Designing a nanobody against the YCII-related protein of Bacillus cytotoxicus

The target, a YCII-related protein from Bacillus cytotoxicus, has this sequence: MFIVLLKYVKPLNVVENFLQEHVDFLDKHYKRNSFIFSGRRDPRIGGVILVNSDDEVAVQEILMEDPFYNLHLLNMPTSFHHLLTVKRVY

The starting nanobody, numbered sequentially rather than by an antibody scheme, is: QVQLVESGGGLVQAGGSLRLSCAASGFTSTPGVMYWYRQAPGKEREWVAAISKYRGPTEYADSVKGRFTISRDNAKNTVYLQMNSLKPEDTAVYYCYVPDDDRYWGQGTQVTVSA

Modelled complex:
């Protein structure tokens, strides 16, 4: 399993404009049993997703569907080895 | 099978306008967010604009805000990019993009803005 930490790099009002599309993305992967839970961080600097996968590449591919990733709202590099903080849970 | 087909590119003088279209077909449901990207020679592909299927939410790269307008026709499954006040630095191949189970890209349409 992976814990994915999301961090916003744009103001919350921009993030909120696409929040429903982000929720739709989460819901799709909940229905597939890929996501176990998700939530807002406090303070609201980003979010967290617990992903039911042992394959970091598969997790990165799923995260590339996220509107927040595609709109550059997250602290992500242009290459995959610098994208979201992903930690294996043991 | 999923297809994205861009059209409307061409050669235009600086200060001119173009309207790009992207027709989407083969999706099992209406794509949630549709995107325009562009790639200039020797540069990485960069995001330009995005639009939600829920009508209303649009977002733009800072370099095109106030000049470009994204719109969509959900009945035709088509997204548009109205490009006004074009500059030579807007010269690129423009791509329609839909992230679903796979990352679907169109073949691109060339936009060339002459000085």
């Amino acid at each position: 399993m992976f814990i994915v930490l999301l961090k916003y790099v744009k103001p919350l009002n921009v993030v909120e404009n696409f929040l429903q599309e982000h929720v739709d993305f989460l819901d799709k992967h909940y229905k597939r049993n890929s996501f176990i839970f998700s939530g807002r961080r406090d303070p609201r600097i980003g979010g967290v997703i617990l992903v039911n996968s042992d394959d970091e590449v598969a997790v990165q591919e799923i995260l590339m569907e996220d509107p927040f990733y595609n709109l550059h709202l997250l602290n992500m590099p242009t290459s995959f080895h610098h994208l979201l903080t992903v930690k294996r849970v043991y | 099978q999923v297809q994205l087909v861009e059209s409307g590119g061409g050669l235009v003088q600086a200060g001119g306008s173009l309207r790009l279209s992207c027709a989407a077909s083969g999706f099992t449901s209406t794509p949630g967010v549709m995107y325009w990207y562009r790639q200039a020679p020797g540069k990485e592909r960069e995001w330009v604009a995005a639009i939600s299927k829920y009508r209303g939410p649009t977002e733009y790269a800072d370099s095109v805000k106030g000049r470009f307008t994204i719109s969509r026709d959900n009945a035709k499954n088509t997204v548009y990019l109205q490009m006004n006040s074009l500059k030579p630095e807007d010269t690129a191949v423009y791509y329609c993009y839909v992230p679903d189970d796979d990352r679907y890209w169109g073949q691109g349409t060339q936009v060339t803005v002459s000085a």

All structures and binding outcomes here are computed, and none has been checked by experiment.

What happens with D100->E, which lengthens an acidic side chain in the binder's CDR3? The design is predicted to bind better and becomes the running best. D100 forms a salt bridge with target K28, whereas E100 only grazes it. In CDR2, the backbone of T58 gains a hydrogen bond to target N17, while S52 and E59 lose packing on target F18 and V14, respectively. These contacts do not readily explain the gain.

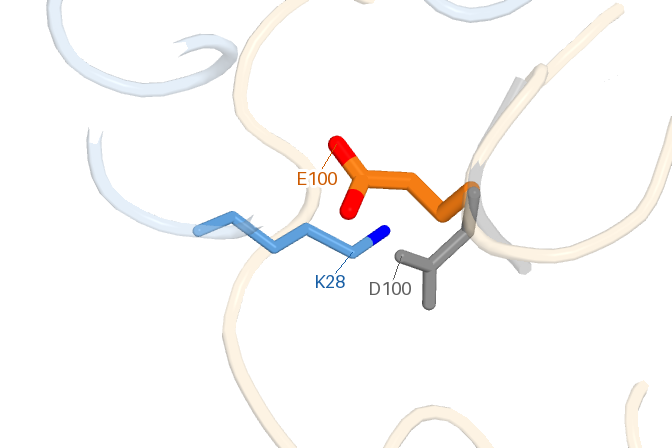
D100->E beside target K28, with the old side chain in gray, the new one in orange and target residues in blue. These views use one predicted model apiece and draw its polar contacts as dashes; the description keeps to bonds found in a majority of the models.

How does CDR2 respond to K53->G/Y54->W? The pair scores below the running best and is dropped. Like the tyrosine, W54 lies against target Q20 and E21 and hydrogen-bonds to D24, and both new residues bond to E21 through their backbones. However, W54 no longer packs on D24, and the binder's T58 loses its bond to N17. Neither edit can be blamed separately.

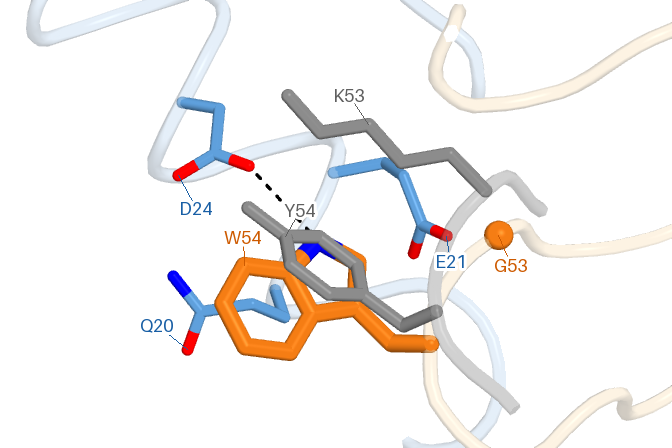
K53->G/Y54->W with target Q20, E21 and D24.

What does S52->Y do in the same loop? It is predicted to bind far worse. The small serine rests against target E21 and hydrogen-bonds to it, while the tyrosine variant has no reliable modelled pose. The ring may be too large for this spot.

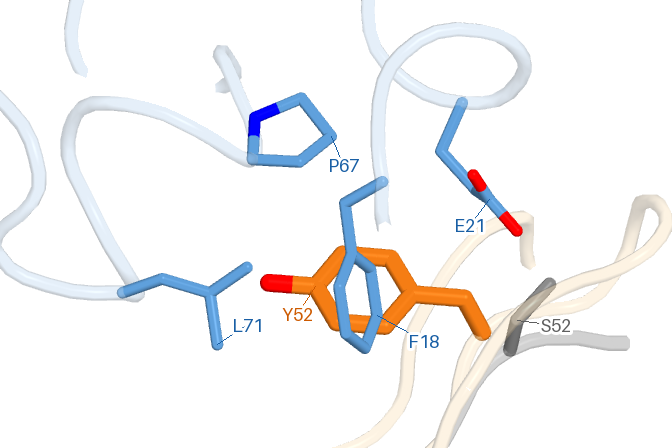
S52->Y, laid onto the earlier design's pose, with target F18, E21, P67 and L71.

What comes of P57->Y/Y97->F, one edit in CDR2 and one in CDR3? This step is a predicted gain, and both edits are carried forward. P57 lies on target F18, whereas Y57 lies on N17. The binder's S52 shifts from target E21 to F18, and its K53 now packs on E21 and bonds to it through the backbone. Position 97 only brushes the target with either ring. The rearranged CDR2 may be responsible, but the two edits are not tested apart.

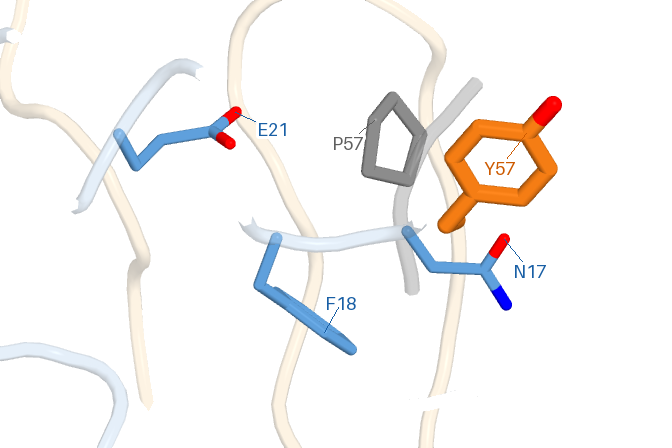
P57->Y with target N17, F18 and E21.

How does the binder fare with two charge reversals, E59->K/D101->K? The result is a large predicted loss. In CDR2, E59 packs on target V14 and F18, which K59 hardly reaches. In CDR3, D101 forms salt bridges with target K28 and R32, and K101 loses both, only skimming E65. Lysine seems a poor match for either a nonpolar patch or a basic pair, though each edit's share is unknown.

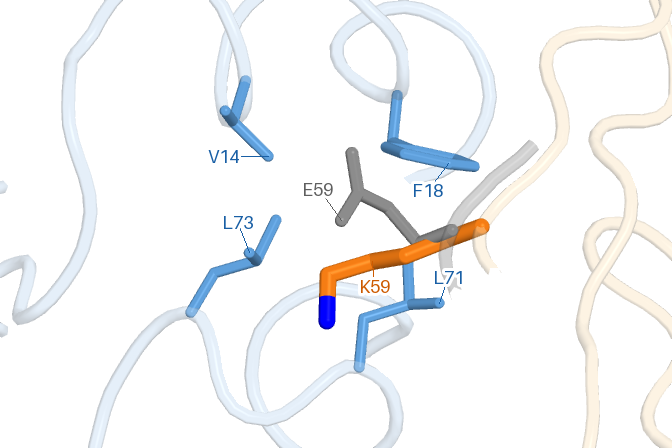
E59->K with target V14, F18, L71 and L73.

What follows from F97->P, at the base of CDR3? The variant is predicted to bind more weakly. F97 has only a glancing contact with target N70, and proline has no lasting contact at all. The binder's framework gains contacts with N70 and L71, but its D101 loses both salt bridges and its R103 loses a hydrogen bond to the backbone of target M64. Proline restricts the backbone, so it may reposition the loop.

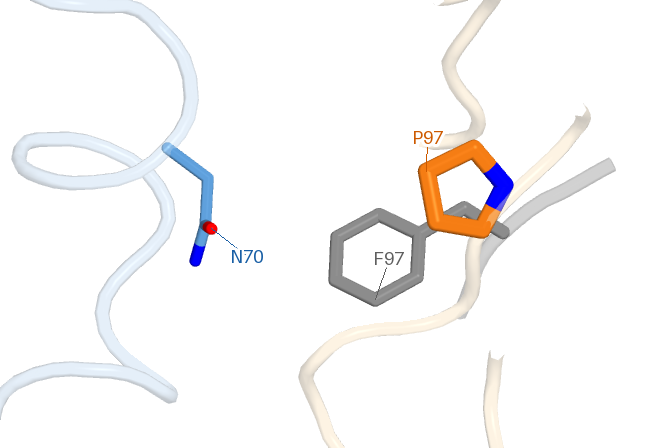
F97->P with target N70.

What is the effect of Y57->L, which trades an aromatic side chain for an aliphatic one? It scores far below the running best. Leucine still packs on target N17, but the binder's K53 and Y54 lose their backbone hydrogen bonds to E21, and S52 bonds to that glutamate instead. The tyrosine may help set how the whole of CDR2 sits.

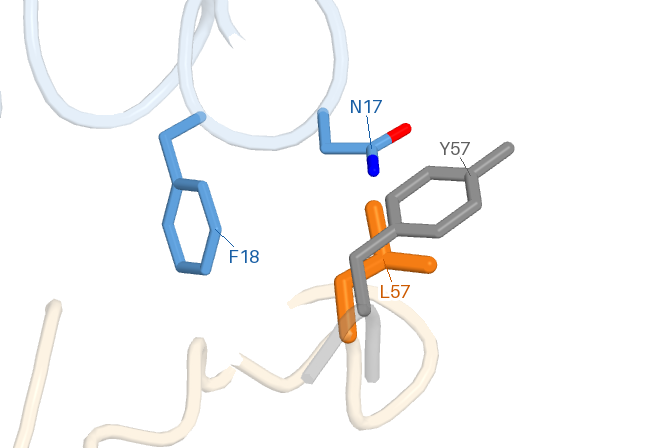
Y57->L with target N17 and F18.

Where does P99->L in CDR3 lead? It is predicted to impair binding. Proline rests on target N70, whereas leucine rests on E65. The binder's E100 gains a backbone bond to target K28, but D101 loses its salt bridge to that lysine, and CDR2 gives up some contacts with E21. The proline may keep CDR3 in a useful shape.

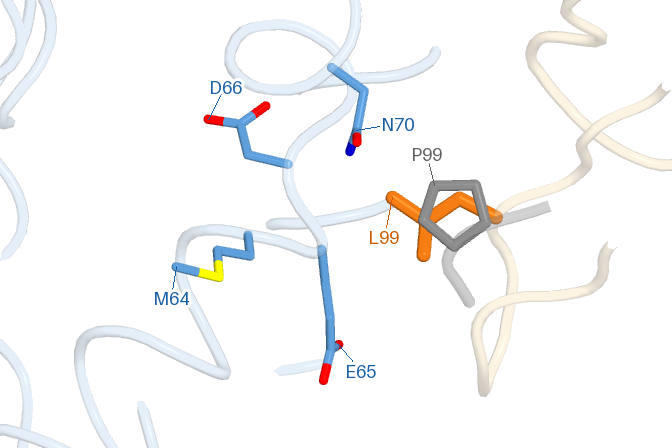
P99->L with target M64, E65, D66 and N70.

What about D101->I, which makes this CDR3 position nonpolar? The design is predicted to bind much worse. The aspartate pairs with target K28 and R32, while isoleucine makes no persistent contact. New hydrogen bonds from the binder's Y35 and Y37 to the target backbone do not compensate. As a lone edit, it suggests that the negative charge here is valuable, even with the target's acidic E65 close by.

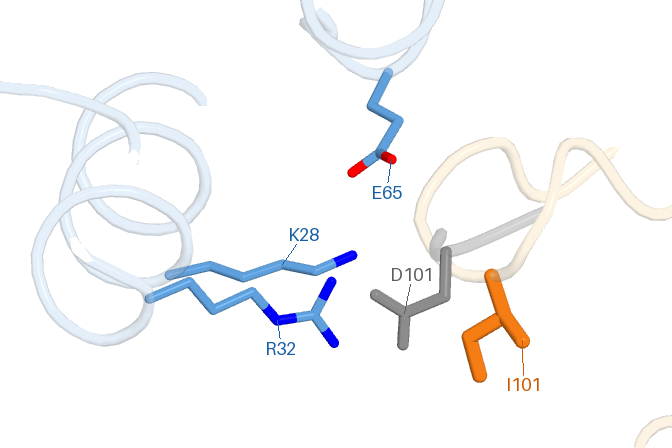
D101->I with target K28, R32 and E65.

How does V33->R/Y54->N play out across CDR1 and CDR2? A steep predicted loss follows, and the model cannot place the binder with confidence. In the running best, V33 nestles against target F18, E21 and P67, and Y54 covers Q20, E21 and D24. Arginine could crowd the first site, and asparagine offers less surface to the second, so either or both may be responsible.

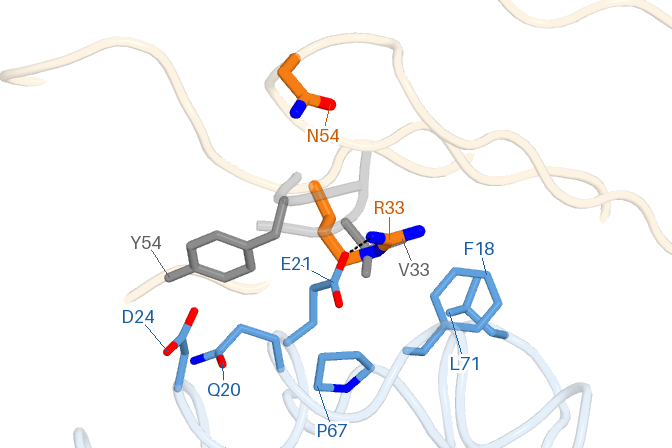
V33->R/Y54->N with target F18, Q20, E21, D24, P67 and L71.

What changes with K53->Y in CDR2? The variant scores below the running best. Its backbone hydrogen bond to target E21 survives, as it needs no particular side chain, but the packing on E21 disappears. A flexible, positive lysine plausibly suits this acidic neighbor better than a ring does.

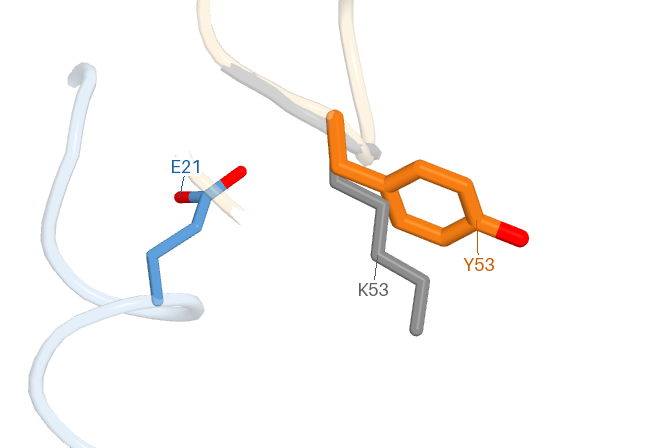
K53->Y with target E21.

What if Y57->G removes that CDR2 side chain altogether? It is predicted to bind worse. Glycine makes only faint contact with target N17 and F18, and the binder loses both the packing of K53 and the backbone bond of Y54 at target E21. This again suggests that tyrosine supports the loop, though the contacts do not explain why glycine costs less than leucine.

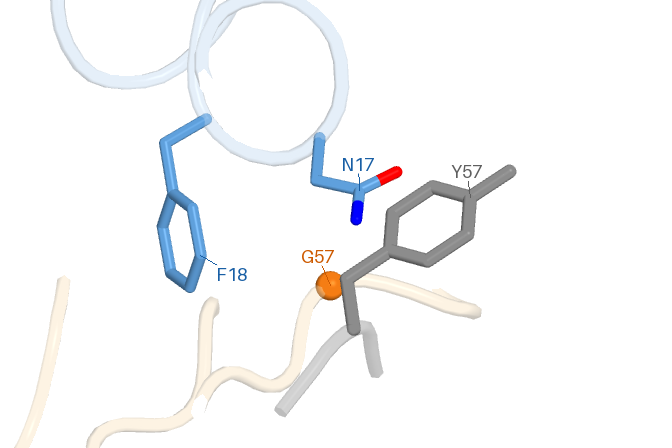
Y57->G with target N17 and F18.

How do the paired edits Y57->Q/F97->A compare with the running best? They are predicted to bind far more weakly. Glutamine keeps the packing on target N17, alanine loses the light touch on N70, and the binder's K53 again stops packing on E21. The cost cannot be divided between the edits, but reaching N17 is apparently not enough.

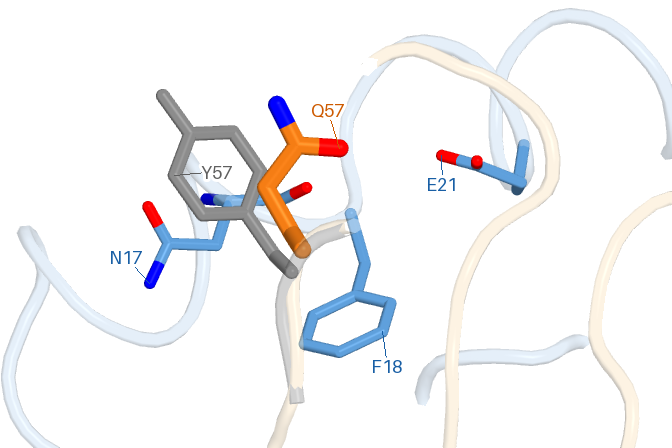
Y57->Q with target N17, F18 and E21.

What difference does E100->G make in CDR3? It brings a predicted loss. Both residues merely brush target K28 and E65, and the variant even gains contacts elsewhere, so the contacts leave this result unexplained. Glycine may make the loop too flexible or remove a helpful charge near K28.

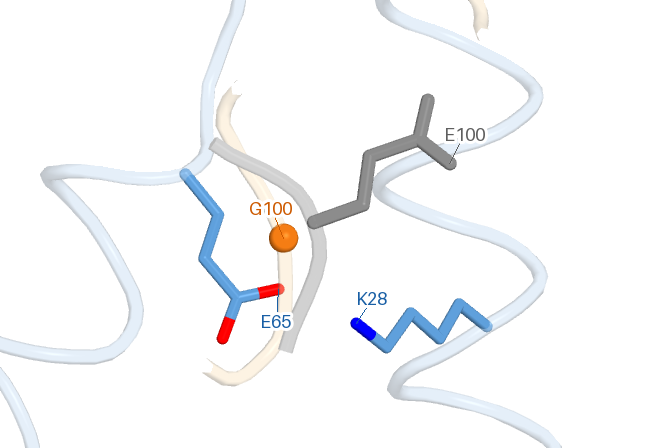
E100->G with target K28 and E65.

How does S52->R fare, placing a positive charge near the target's E21? It is predicted to impair binding severely. Serine now packs on target F18, and with arginine no trustworthy pose emerges. Any attraction to the glutamate is probably outweighed by the added bulk.

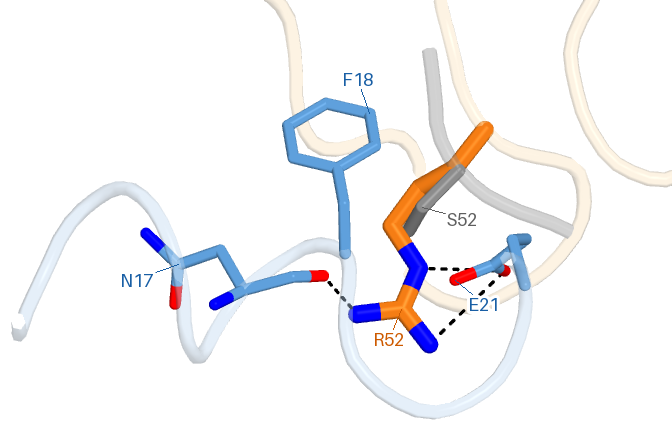
S52->R with target N17, F18 and E21.

And S52->F, which offers a nonpolar ring to the target's F18? This scores far below the running best. The serine's contact with F18 gives way to a complex the model cannot settle on. Tyrosine, arginine and phenylalanine differ in chemistry but are all large, which points to a lack of room.

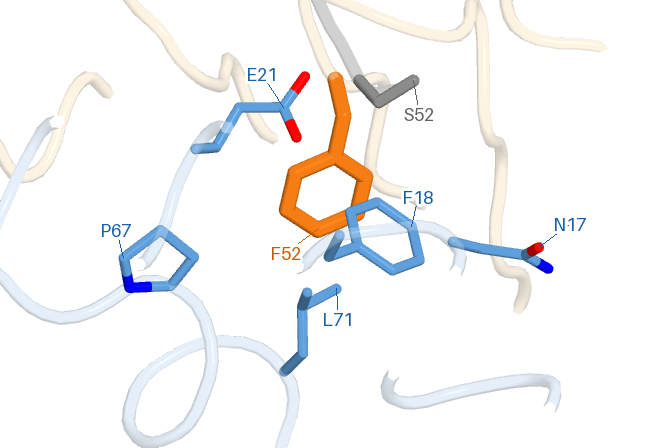
S52->F, laid onto the earlier design's pose, with target N17, F18, E21, P67 and L71.

What does E59->M bring to CDR2? The design is predicted to bind more tightly and becomes the running best. Glutamate packs on target V14 and F18, and methionine extends that contact to L71 and L73. All four are hydrophobic, so a flexible, uncharged side chain probably suits them better than glutamate or lysine.

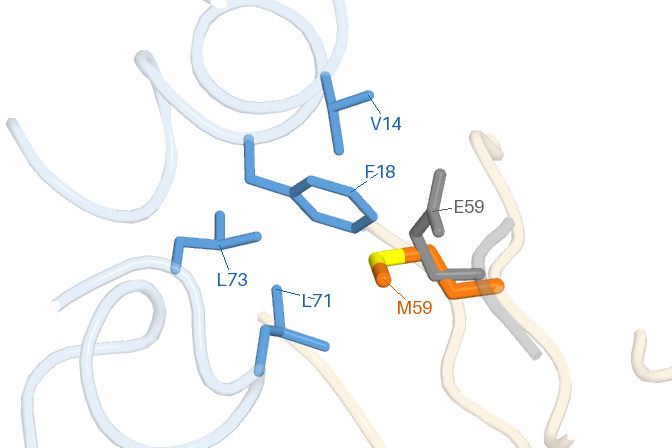
E59->M with target V14, F18, L71 and L73.

The best design overall carries P57->Y/E59->M/Y97->F/D100->E. It is predicted to bind far better than the start, with a confidently modelled interface, and its sequence is: QVQLVESGGGLVQAGGSLRLSCAASGFTSTPGVMYWYRQAPGKEREWVAAISKYRGYTMYADSVKGRFTISRDNAKNTVYLQMNSLKPEDTAVYYCFVPEDDRYWGQGTQVTVSA

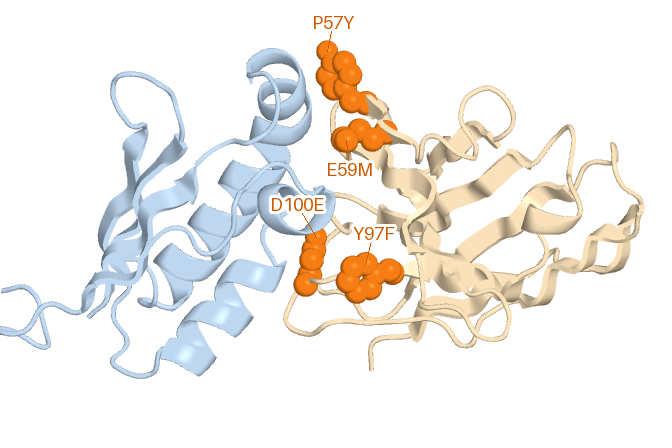
The final complex, with the target in pale blue, the binder in pale orange and the side chains that differ from the start as orange spheres.

So what does this target want from a binder? The predictions favor nonpolar cover for its V14, F18, L71 and L73, supplied by the binder's M59, with V33 and Y35 alongside. Along the target's helical stretch from N17 to D24, they favor a small residue at binder position 52, lysine at 53 and tyrosines at 54 and 57, with the CDR2 backbone hydrogen-bonding to target E21. In CDR3, they favor an acidic residue at 101 facing target K28 and R32, supported by an aromatic residue at 97, proline at 99 and glutamate at 100, while R103 contacts target M64 and N70.

The predictions argue most strongly against bulk at binder position 52, losing the negative charge at 101 and replacing the tyrosine at 57. They also disfavor CDR3 edits that disturb the salt bridges of D101, even when new contacts appear elsewhere.